# Shaping a minibinder against the 4'-phosphopantetheinyl transferase Sfp

Our target was the 4'-phosphopantetheinyl transferase Sfp from Eubacteriales. Enzymes of this family activate carrier proteins by attaching a phosphopantetheine arm taken from coenzyme A.

The site centred on two of the target's strands, one at its N-terminus and one near its C-terminus, bordered by loops and helices rich in charged residues. Our binder, 69 residues long, laid its fourth strand along the N-terminal one, backbone to backbone. Every structure and outcome here came from prediction rather than measurement.

The target sequence: MELYIYENYRDMFPEASGRELTDLLILDALRQCGVHAGRVERTDRGKPYIAGVCTDPDEDRAICDNSDGRPYISVSHSGAYFGCLVSDVPAGLDIQQERNVRVEKVSRRYFTEEEQRYIEKTGSDGFFLLWARKEAYCKYTGRGLEEILGGTPVLGRSDVEFTDFQLEKGMYCSCCRKI

The starting binder, our first working design: MERPYVPPIVIERGDVTVYYEPVFRREGDRLREYAIRIVAYTLRNERGRRFRRFVMEPISLEDVEAELQ

Co-folded model of the target and the binder:
Amino acid sequence: MELYIYENYRDMFPEASGRELTDLLILDALRQCGVHAGRVERTDRGKPYIAGVCTDPDEDRAICDNSDGRPYISVSHSGAYFGCLVSDVPAGLDIQQERNVRVEKVSRRYFTEEEQRYIEKTGSDGFFLLWARKEAYCKYTGRGLEEILGGTPVLGRSDVEFTDFQLEKGMYCSCCRKI
Amino acid sequence: MERPYVPPIVIERGDVTVYYEPVFRREGDRLREYAIRIVAYTLRNERGRRFRRFVMEPISLEDVEAELQ
């Protein structure tokens, strides 16, 4: 599983913005991992995926109809950062900037009792770590906010592995992958 | 779930940074311990623009110790 991070990403393709810029960044990340063909498509919920992988023997890959959905991707942006996660299994990415939040109030509403105890011990750092995990898990399942609103736990899961770190102080990153 | 946050081991060598994130996974009544090795490369794309590539994979604690020698 590989993560591609673009800092000041809005300047990477000055001719493009919005979805066009995001698609160019996804395709740039795929080139860095050896995927030189394909196009970005989106599900009804807006989740990007790669289509049109081809079996040209003279290239690593060529464009064709890709019904298996590989490689798997997940994207996120926050502040000046754009991230593209590339995986051989289903995965989800979240990049979460620290901000002023009523931590106790939000924790009671969206977090399990075990997660609330974790946050009580770890403070705001633990809160944003777990929040980034919940967002990454939502992207992994493709259900979006339904997972967060349903209070889906992100501690002690057996179905996924989380890799958590900070891109810089106050910029939390969580990568969720299927086990 | 009882394990506190443990900061990663960080080794910087030029354009490459290596992180070792400890992982504690419960499997029934057992605790499995390993790490995620994260290797971060600072690179340039075809337009000469910088990006970071993070390669993340599980690694045994025995292999972490061998790599740290």
């Amino acid at each position: 599983m590989e993560l591609y991070i673009y800092e000041n990403y809005r300047d990477m393709f000055p001719e493009a913005s919005g979805r066009e810029l995001t698609d160019l960044l996804i395709l740039d990340a795929l080139r860095q991992c050896g995927v030189h063909a394909g196009r970005v498509e989106r599900t009804d919920r807006g989740k990007p995926y790669i289509a049109g992988v081809c079996t040209d023997p003279d290239e690593d890959r060529a464009i064709c109809d890709n019904s298996d959905g590989r490689p798997y991707i997940s994207v996120s942006h926050s502040g000046a950062y754009f991230g593209c996660l590339v995986s051989d299994v289903p995965a989800g990415l979240d990049i979460q900037q620290e901000r002023n939040v009523r931590v106790e109030k939000v924790s009671r509403r969206y977090f399990t009792e075990e997660e609330q105890r974790y946050i009580e011990k770890t403070g705001s750092d633990g809160f944003f770590l777990l929040w980034a995990r919940k967002e990454a898990y939502c992207k992994y399942t493709g259900r979006g906010l339904e997972e967060i609103l349903g209070g889906t736990p992100v501690l002690g899961r057996s179905d996924v592995e989380f890799t958590d770190f900070q891109l810089e102080k106050g910029m939390y990153c969580s990568c969720c992958r299927k086990i | 779930m009882e394990r506190p946050y443990v900061p990663p081991i960080v080794i910087e060598r030029g354009d490459v940074t290596v992180y070792y994130e400890p992982v504690f996974r419960r499997e029934g009544d057992r605790l499995r311990e390993y790490a995620i090795r994260i290797v971060a490369y600072t690179l340039r794309n075809e337009r000469g623009r910088r990006f970071r590539r993070f390669v993340m994979e599980p690694i045994s604690l025995e292999d972490v110790e061998a790599e740290l020698q």

## 1. Val55Trp

With Val55Trp, the binder was predicted to come out behind the working design. Valine, on the binder's fourth strand, had rested against target Glu2, whereas tryptophan only grazed target Met1 and Glu2. Binder Arg25 and Tyr34 also lost their hydrogen bonds to the target, so the bulky ring may have disturbed the wider fit. Valine stayed.

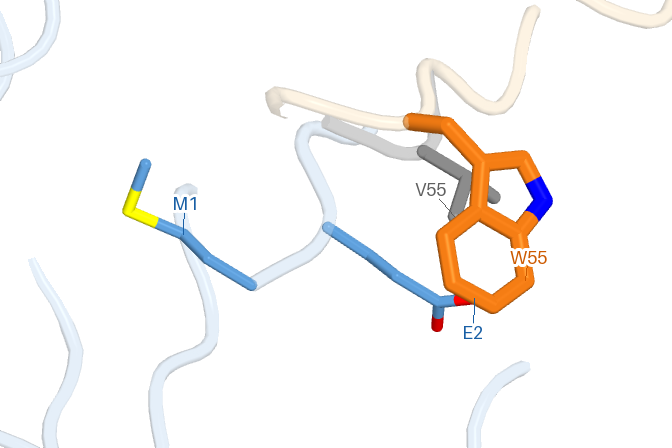
Val55Trp beside target Met1 and Glu2, with the old side chain in gray, the new one in orange and target residues in blue. Only one of the repeated predictions is pictured each time, with dashes for its possible hydrogen bonds; a bond that most other predictions lack is treated as absent in the text.

## 2. Arg3Glu

From what the model said, Arg3Glu likely enhanced binding. Arginine, in the binder's N-terminal loop, had only brushed target Tyr118. Glutamate formed a salt bridge with target Arg133, lay against Leu155 and hydrogen-bonded to the backbone of Gly156.

Its binder neighbours Glu2 and Tyr5 gained contacts too, although Arg25 lost its hydrogen bonds to the target backbone. Reversing the charge plausibly gave this loop an anchor. The variant became the working design.

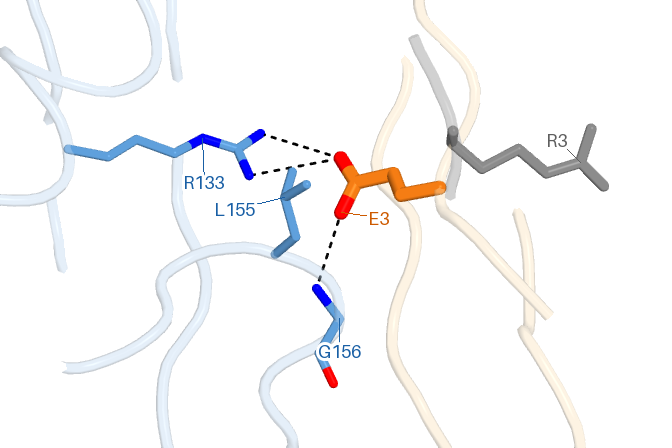
Arg3Glu with target Arg133, Leu155 and Gly156, the old binder laid onto the new pose.

## 3. Ile36Leu + Asn45Arg

The prediction for Ile36Leu + Asn45Arg in the binder: much weaker binding to the target. Both sat on the binder's third strand. Leucine kept isoleucine's contact with target Thr163 but not with Glu161. Asparagine had hydrogen-bonded to target Asp28, while arginine found no lasting partner, despite its complementary charge.

Binder Met56 also lost its backbone hydrogen bond to target Met1. Arginine may have been too long for the spot, but we could not divide the blame between the mutations. Neither was kept.

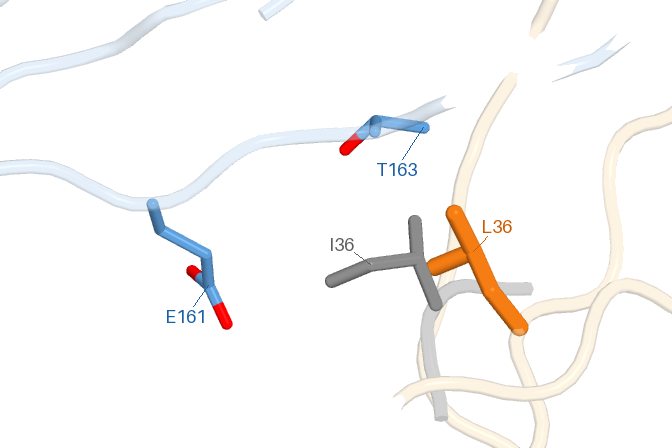
Ile36Leu beside target Glu161 and Thr163.

## 4. Met56Phe

If put to the test, Met56Phe was expected to come out level with the working design. On the fourth strand, both side chains lay against target Met1, Leu3, Thr163 and Cys175. The ring added target Phe165, but the contact with target Glu2 and the backbone hydrogen bond to Met1 disappeared. Gains and losses may have cancelled, and the mutation was not carried into the next trial's working design.

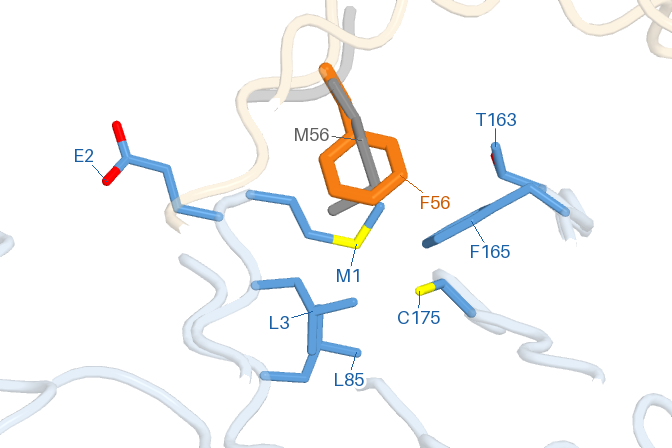
Met56Phe among target Met1, Glu2, Leu3, Leu85, Thr163, Phe165 and Cys175.

## 5. Arg26Tyr + Val55His

According to the model, Arg26Tyr + Val55His likely diminished binding. Arginine, on the second strand, had made a salt bridge with target Glu114 and a hydrogen bond to the backbone of Gly156; tyrosine merely leaned on Gly156. Histidine only skimmed target Met1 and Glu2, as tryptophan had.

Binder Glu2 also lost its salt bridge with target Arg117. Either mutation could have been responsible, and both were dropped.

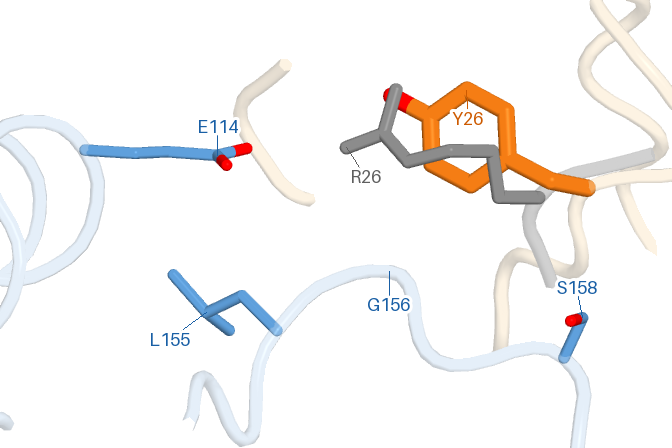
Arg26Tyr near target Glu114, Leu155, Gly156 and Ser158.

## 6. Tyr34Glu + Arg50Gln

The computed effect of Tyr34Glu + Arg50Gln in the binder: greatly weakened binding. Tyrosine, on the third strand, had touched and hydrogen-bonded to target Glu161, while glutamate held no stable contact. Binder position 50, on the fourth strand, hardly reached target Met12 with either side chain.

The binder shifted on the target, and its Glu2 and Glu3 lost their salt bridges. Repulsion between the new glutamate and target Glu161 was a plausible cause, though the pair left that unproven. The working design stood.

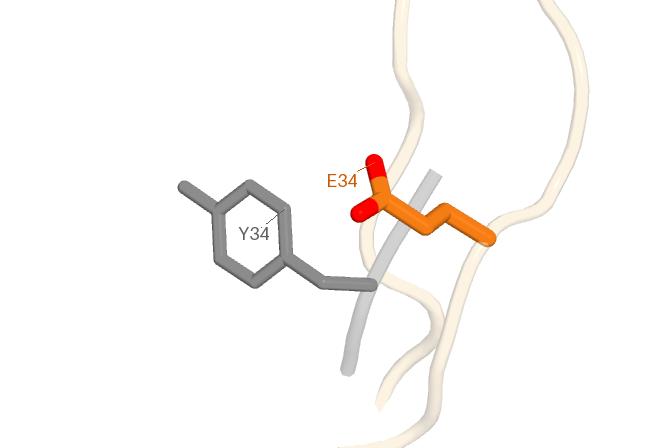
Tyr34Glu, the old binder laid onto the new pose, with no target residue close enough to draw.

## 7. Phe54Met

With Phe54Met, the binder was predicted to finish level with the working design. This fourth-strand phenylalanine had covered a hydrophobic patch of target Leu3, Ile5, Phe165 and Leu167. Methionine reached only Leu3 and Phe165, but preserved the backbone hydrogen bond with Leu3. A flexible hydrophobic side chain apparently sufficed. Phenylalanine remained.

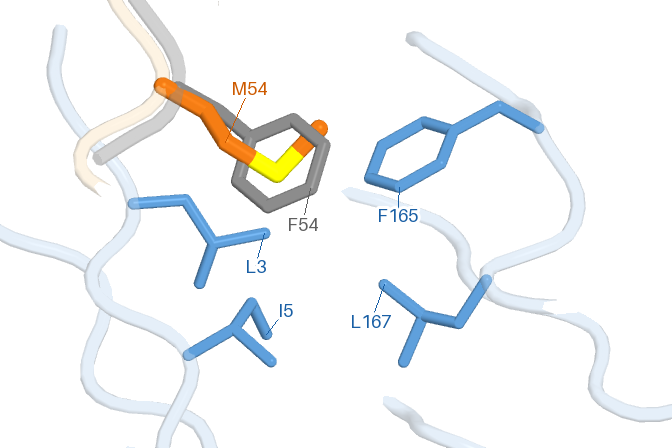
Phe54Met against target Leu3, Ile5, Phe165 and Leu167.

## 8. Arg49Val

From what the model said, Arg49Val likely had little effect on binding. Arginine and valine both rested on target Met12 from the binder's fourth strand, which suggested that this contact needed neither length nor positive charge. The mutation was not kept.

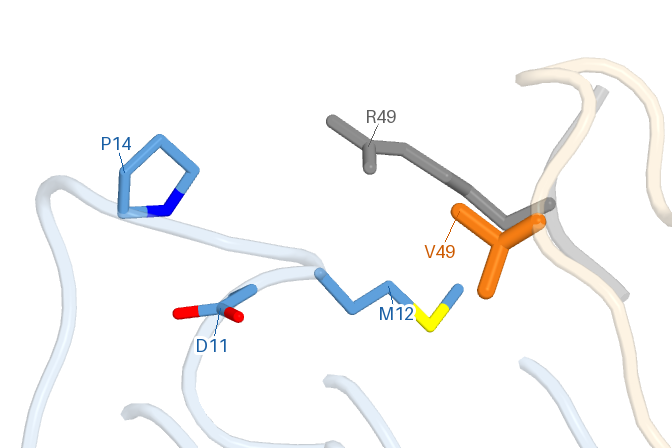
Arg49Val beside target Asp11, Met12 and Pro14.

## 9. Arg25Val + Met56Phe

The prediction for Arg25Val + Met56Phe in the binder: stronger binding to the target. Valine, on the second strand, touched target Ile179 as arginine had. Phenylalanine again added target Phe165, this time keeping all of methionine's contacts, including the backbone hydrogen bond with target Met1. Binder Tyr19 also reached Phe165, while binder Arg26 lost its salt bridge.

Recall that Met56Phe alone had changed little in this same background. So Arg25Val seemed to matter, by itself or together with the ring, perhaps because a compact nonpolar side chain suited its isoleucine neighbour. Both mutations entered the working design.

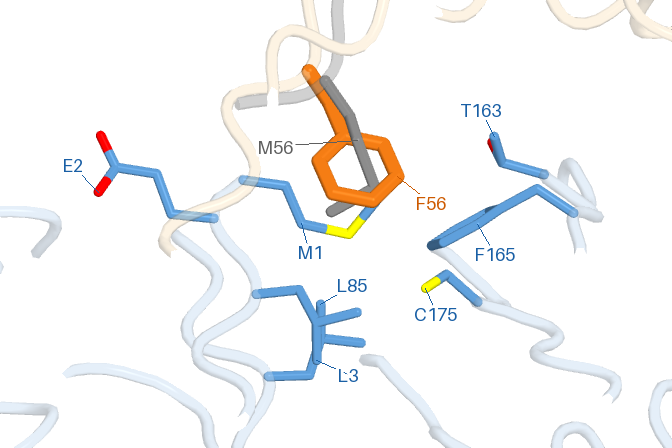
Met56Phe with target Met1, Glu2, Leu3, Leu85, Thr163, Phe165 and Cys175 around it.

## 10. Glu21Val

If tested, Glu21Val was expected to come out ahead of the working design. This second-strand glutamate had lain against target Thr163 and Asp164, bringing two negative charges close together. Valine kept the Thr163 contact without that pairing, and binder Tyr34 and Ile36 settled back against target Glu161.

Relief of repulsion was a likely explanation, possibly helped by valine's preference for strands. The mutation was carried forward.

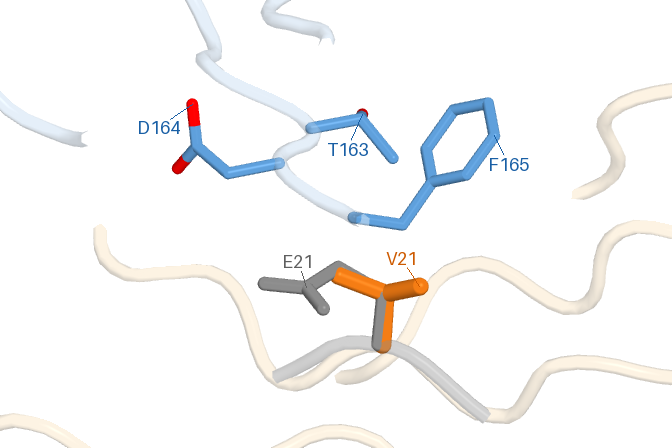
Glu21Val beside target Thr163, Asp164 and Phe165.

## 11. Glu12Arg + Ile36Val

In the model's view, Glu12Arg + Ile36Val likely made little difference to binding. Binder position 12, on the first strand, had no lasting contact with either charge. At position 36, the shorter valine let go of target Glu161 but retained Thr163, apparently a tolerable loss. Neither mutation was adopted.

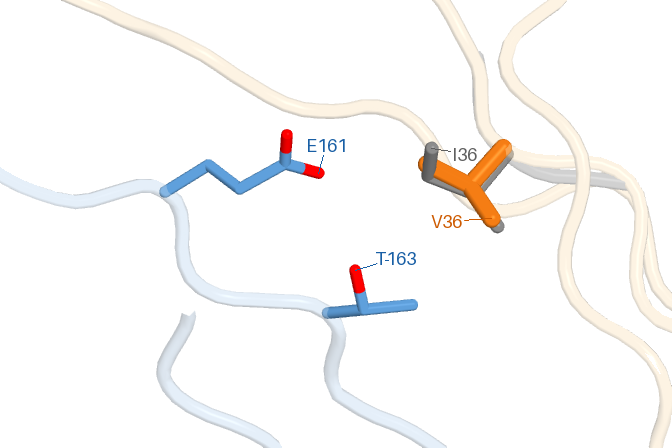
Ile36Val next to target Glu161 and Thr163.

## 12. Arg47Phe

The computed effect of Arg47Phe in the binder: binding left much as it was. This loop arginine had touched target Phe13 and formed a salt bridge with Glu15. Phenylalanine kept only the Phe13 contact. The bridge may have been worth little, as is common where water competes for the charges. Arginine stayed.

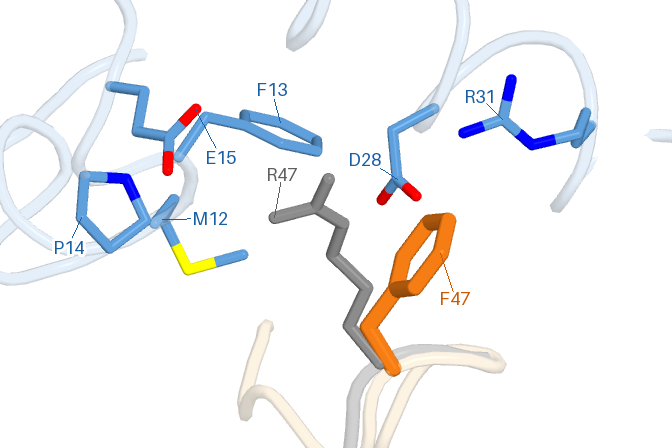
Arg47Phe near target Met12, Phe13, Pro14, Glu15, Asp28 and Arg31.

## 13. Tyr34Arg

With Tyr34Arg, the binder was predicted to come out level with the working design. Arginine gave up tyrosine's hydrogen bond and packing with target Glu161 and found no steady replacement.

Those contacts therefore looked dispensable. Their loss alone was unlikely to explain trial 6, where the added negative charge or the accompanying mutation remained the better suspects. Tyrosine was retained.

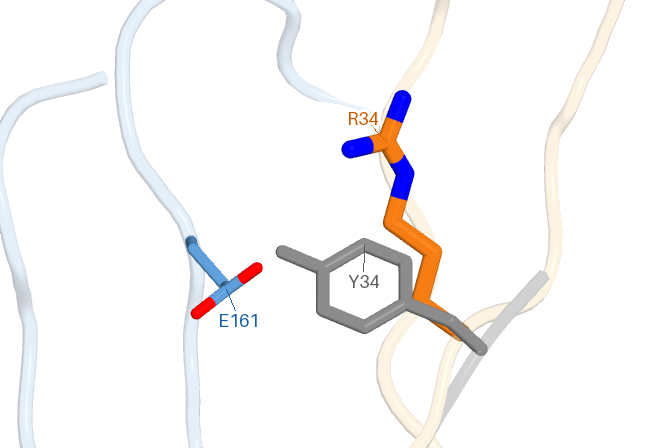
Tyr34Arg beside target Glu161.

## 14. Glu2Leu

From what the model said, Glu2Leu likely had no real effect on binding. In the binder's N-terminal loop, glutamate had formed a salt bridge with target Arg117 while sitting against the like-charged Glu114. Leucine simply touched Glu114. Removing an attraction and a repulsion together may have balanced out, and the working design was unchanged.

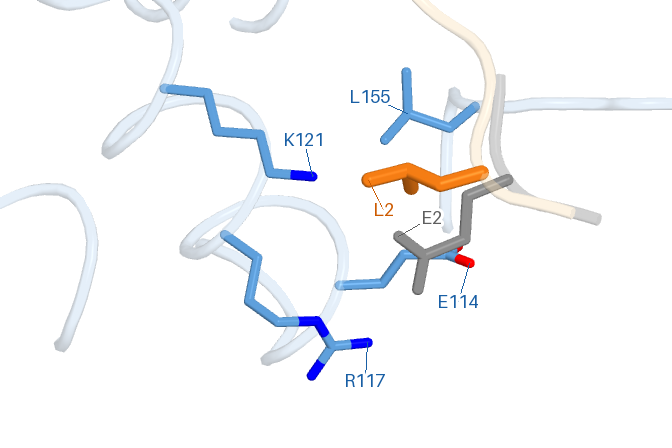
Binder Glu2Leu among target Glu114, Arg117, Lys121 and Leu155.

## 15. Glu46Arg

The prediction for Glu46Arg in the binder: binding essentially as before. This loop glutamate had scarcely reached target Arg31. Arginine lay against it, adding contact but bringing two positive charges together, and the effects perhaps offset each other. Glutamate stayed.

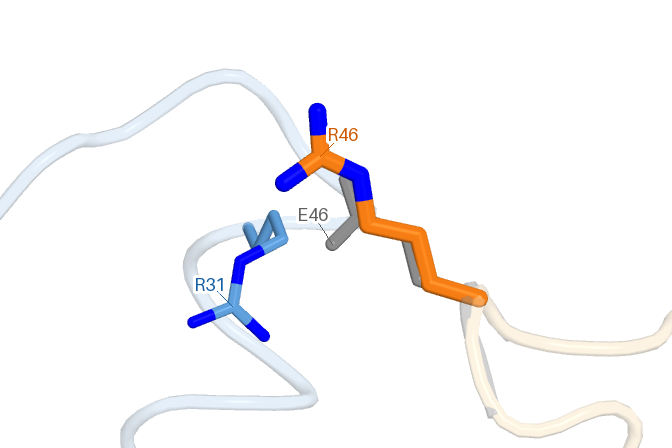
Glu46Arg next to target Arg31.

## 16. Phe51Tyr

If tested, Phe51Tyr was expected to finish even with the working design. On the fourth strand, both rings nestled against target Tyr4, Tyr6 and Gln32, and tyrosine added a hydrogen bond to Gln32. A hydroxyl gives up bonds to water to make such a contact, which may explain the lack of gain. It was not kept.

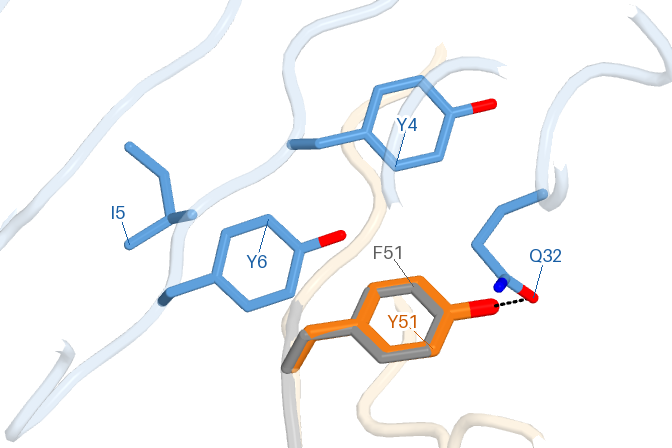
Phe51Tyr with target Tyr4, Ile5, Tyr6 and Gln32.

## 17. Glu2Leu + Phe54Leu

According to the model, Glu2Leu + Phe54Leu likely left binding about the same. Binder Leu2 again touched target Glu114 without the bridge to Arg117. Binder Leu54 lost target Leu167, but kept Leu3, Ile5, Phe165 and the backbone hydrogen bond. As with methionine, hydrophobic character seemed sufficient there without a ring. Neither mutation was retained.

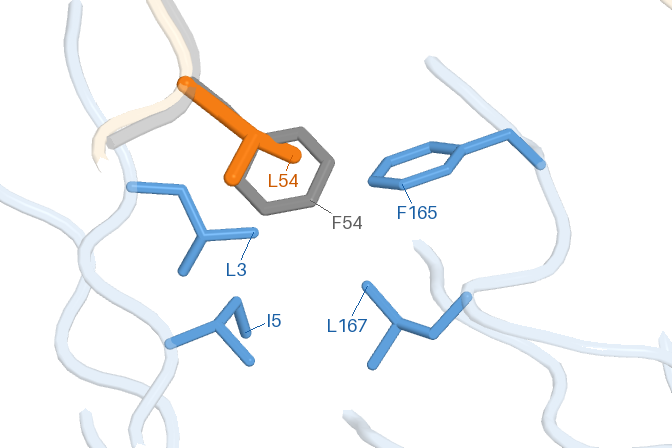
Phe54Leu against target Leu3, Ile5, Phe165 and Leu167.

## The resulting design and what the target favored

The best design overall came from trial 10 and carried Arg3Glu + Glu21Val + Arg25Val + Met56Phe. It was predicted to bind far better than the start, with a confidently modelled interface.

Its sequence: MEEPYVPPIVIERGDVTVYYVPVFVREGDRLREYAIRIVAYTLRNERGRRFRRFVFEPISLEDVEAELQ

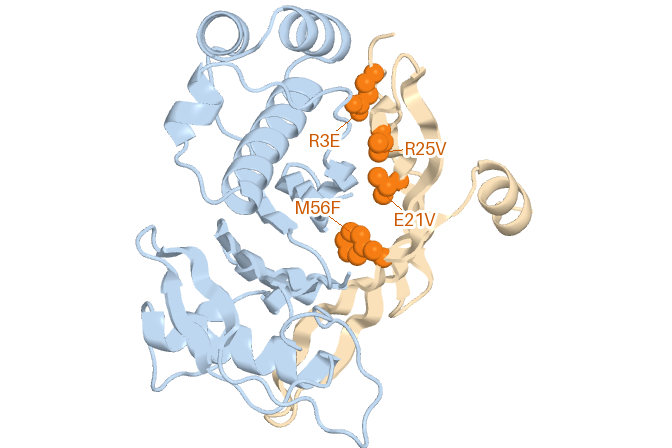
The whole final complex, with the target in pale blue, the binder in pale orange and side chains that differ from the start as orange spheres.

So what did this target want? The predictions favored a core in which binder residues 52, 54 and 56 paired their backbones with target Ile5, Leu3 and Met1. Hydrophobic side chains at binder positions 54 and 56 covered target Leu3 and Phe165, with phenylalanine, methionine or leucine serving at 54. Either phenylalanine or tyrosine suited binder position 51, against target Tyr4 and Tyr6.

Around that core, they favored glutamate at binder position 3, facing target Arg133, and a small uncharged residue at 21, near target Asp164. Valine at binder position 25 was favored in company with phenylalanine at 56. Binder positions 2, 46, 47 and 49 tolerated the replacements tried.

The predictions argued against a bulky ring in place of binder Val55. On the less certain evidence of paired mutations, they also favored keeping binder Arg26 and Asn45 with their hydrogen bonds, and avoiding a negative charge at binder position 34, beside target Glu161.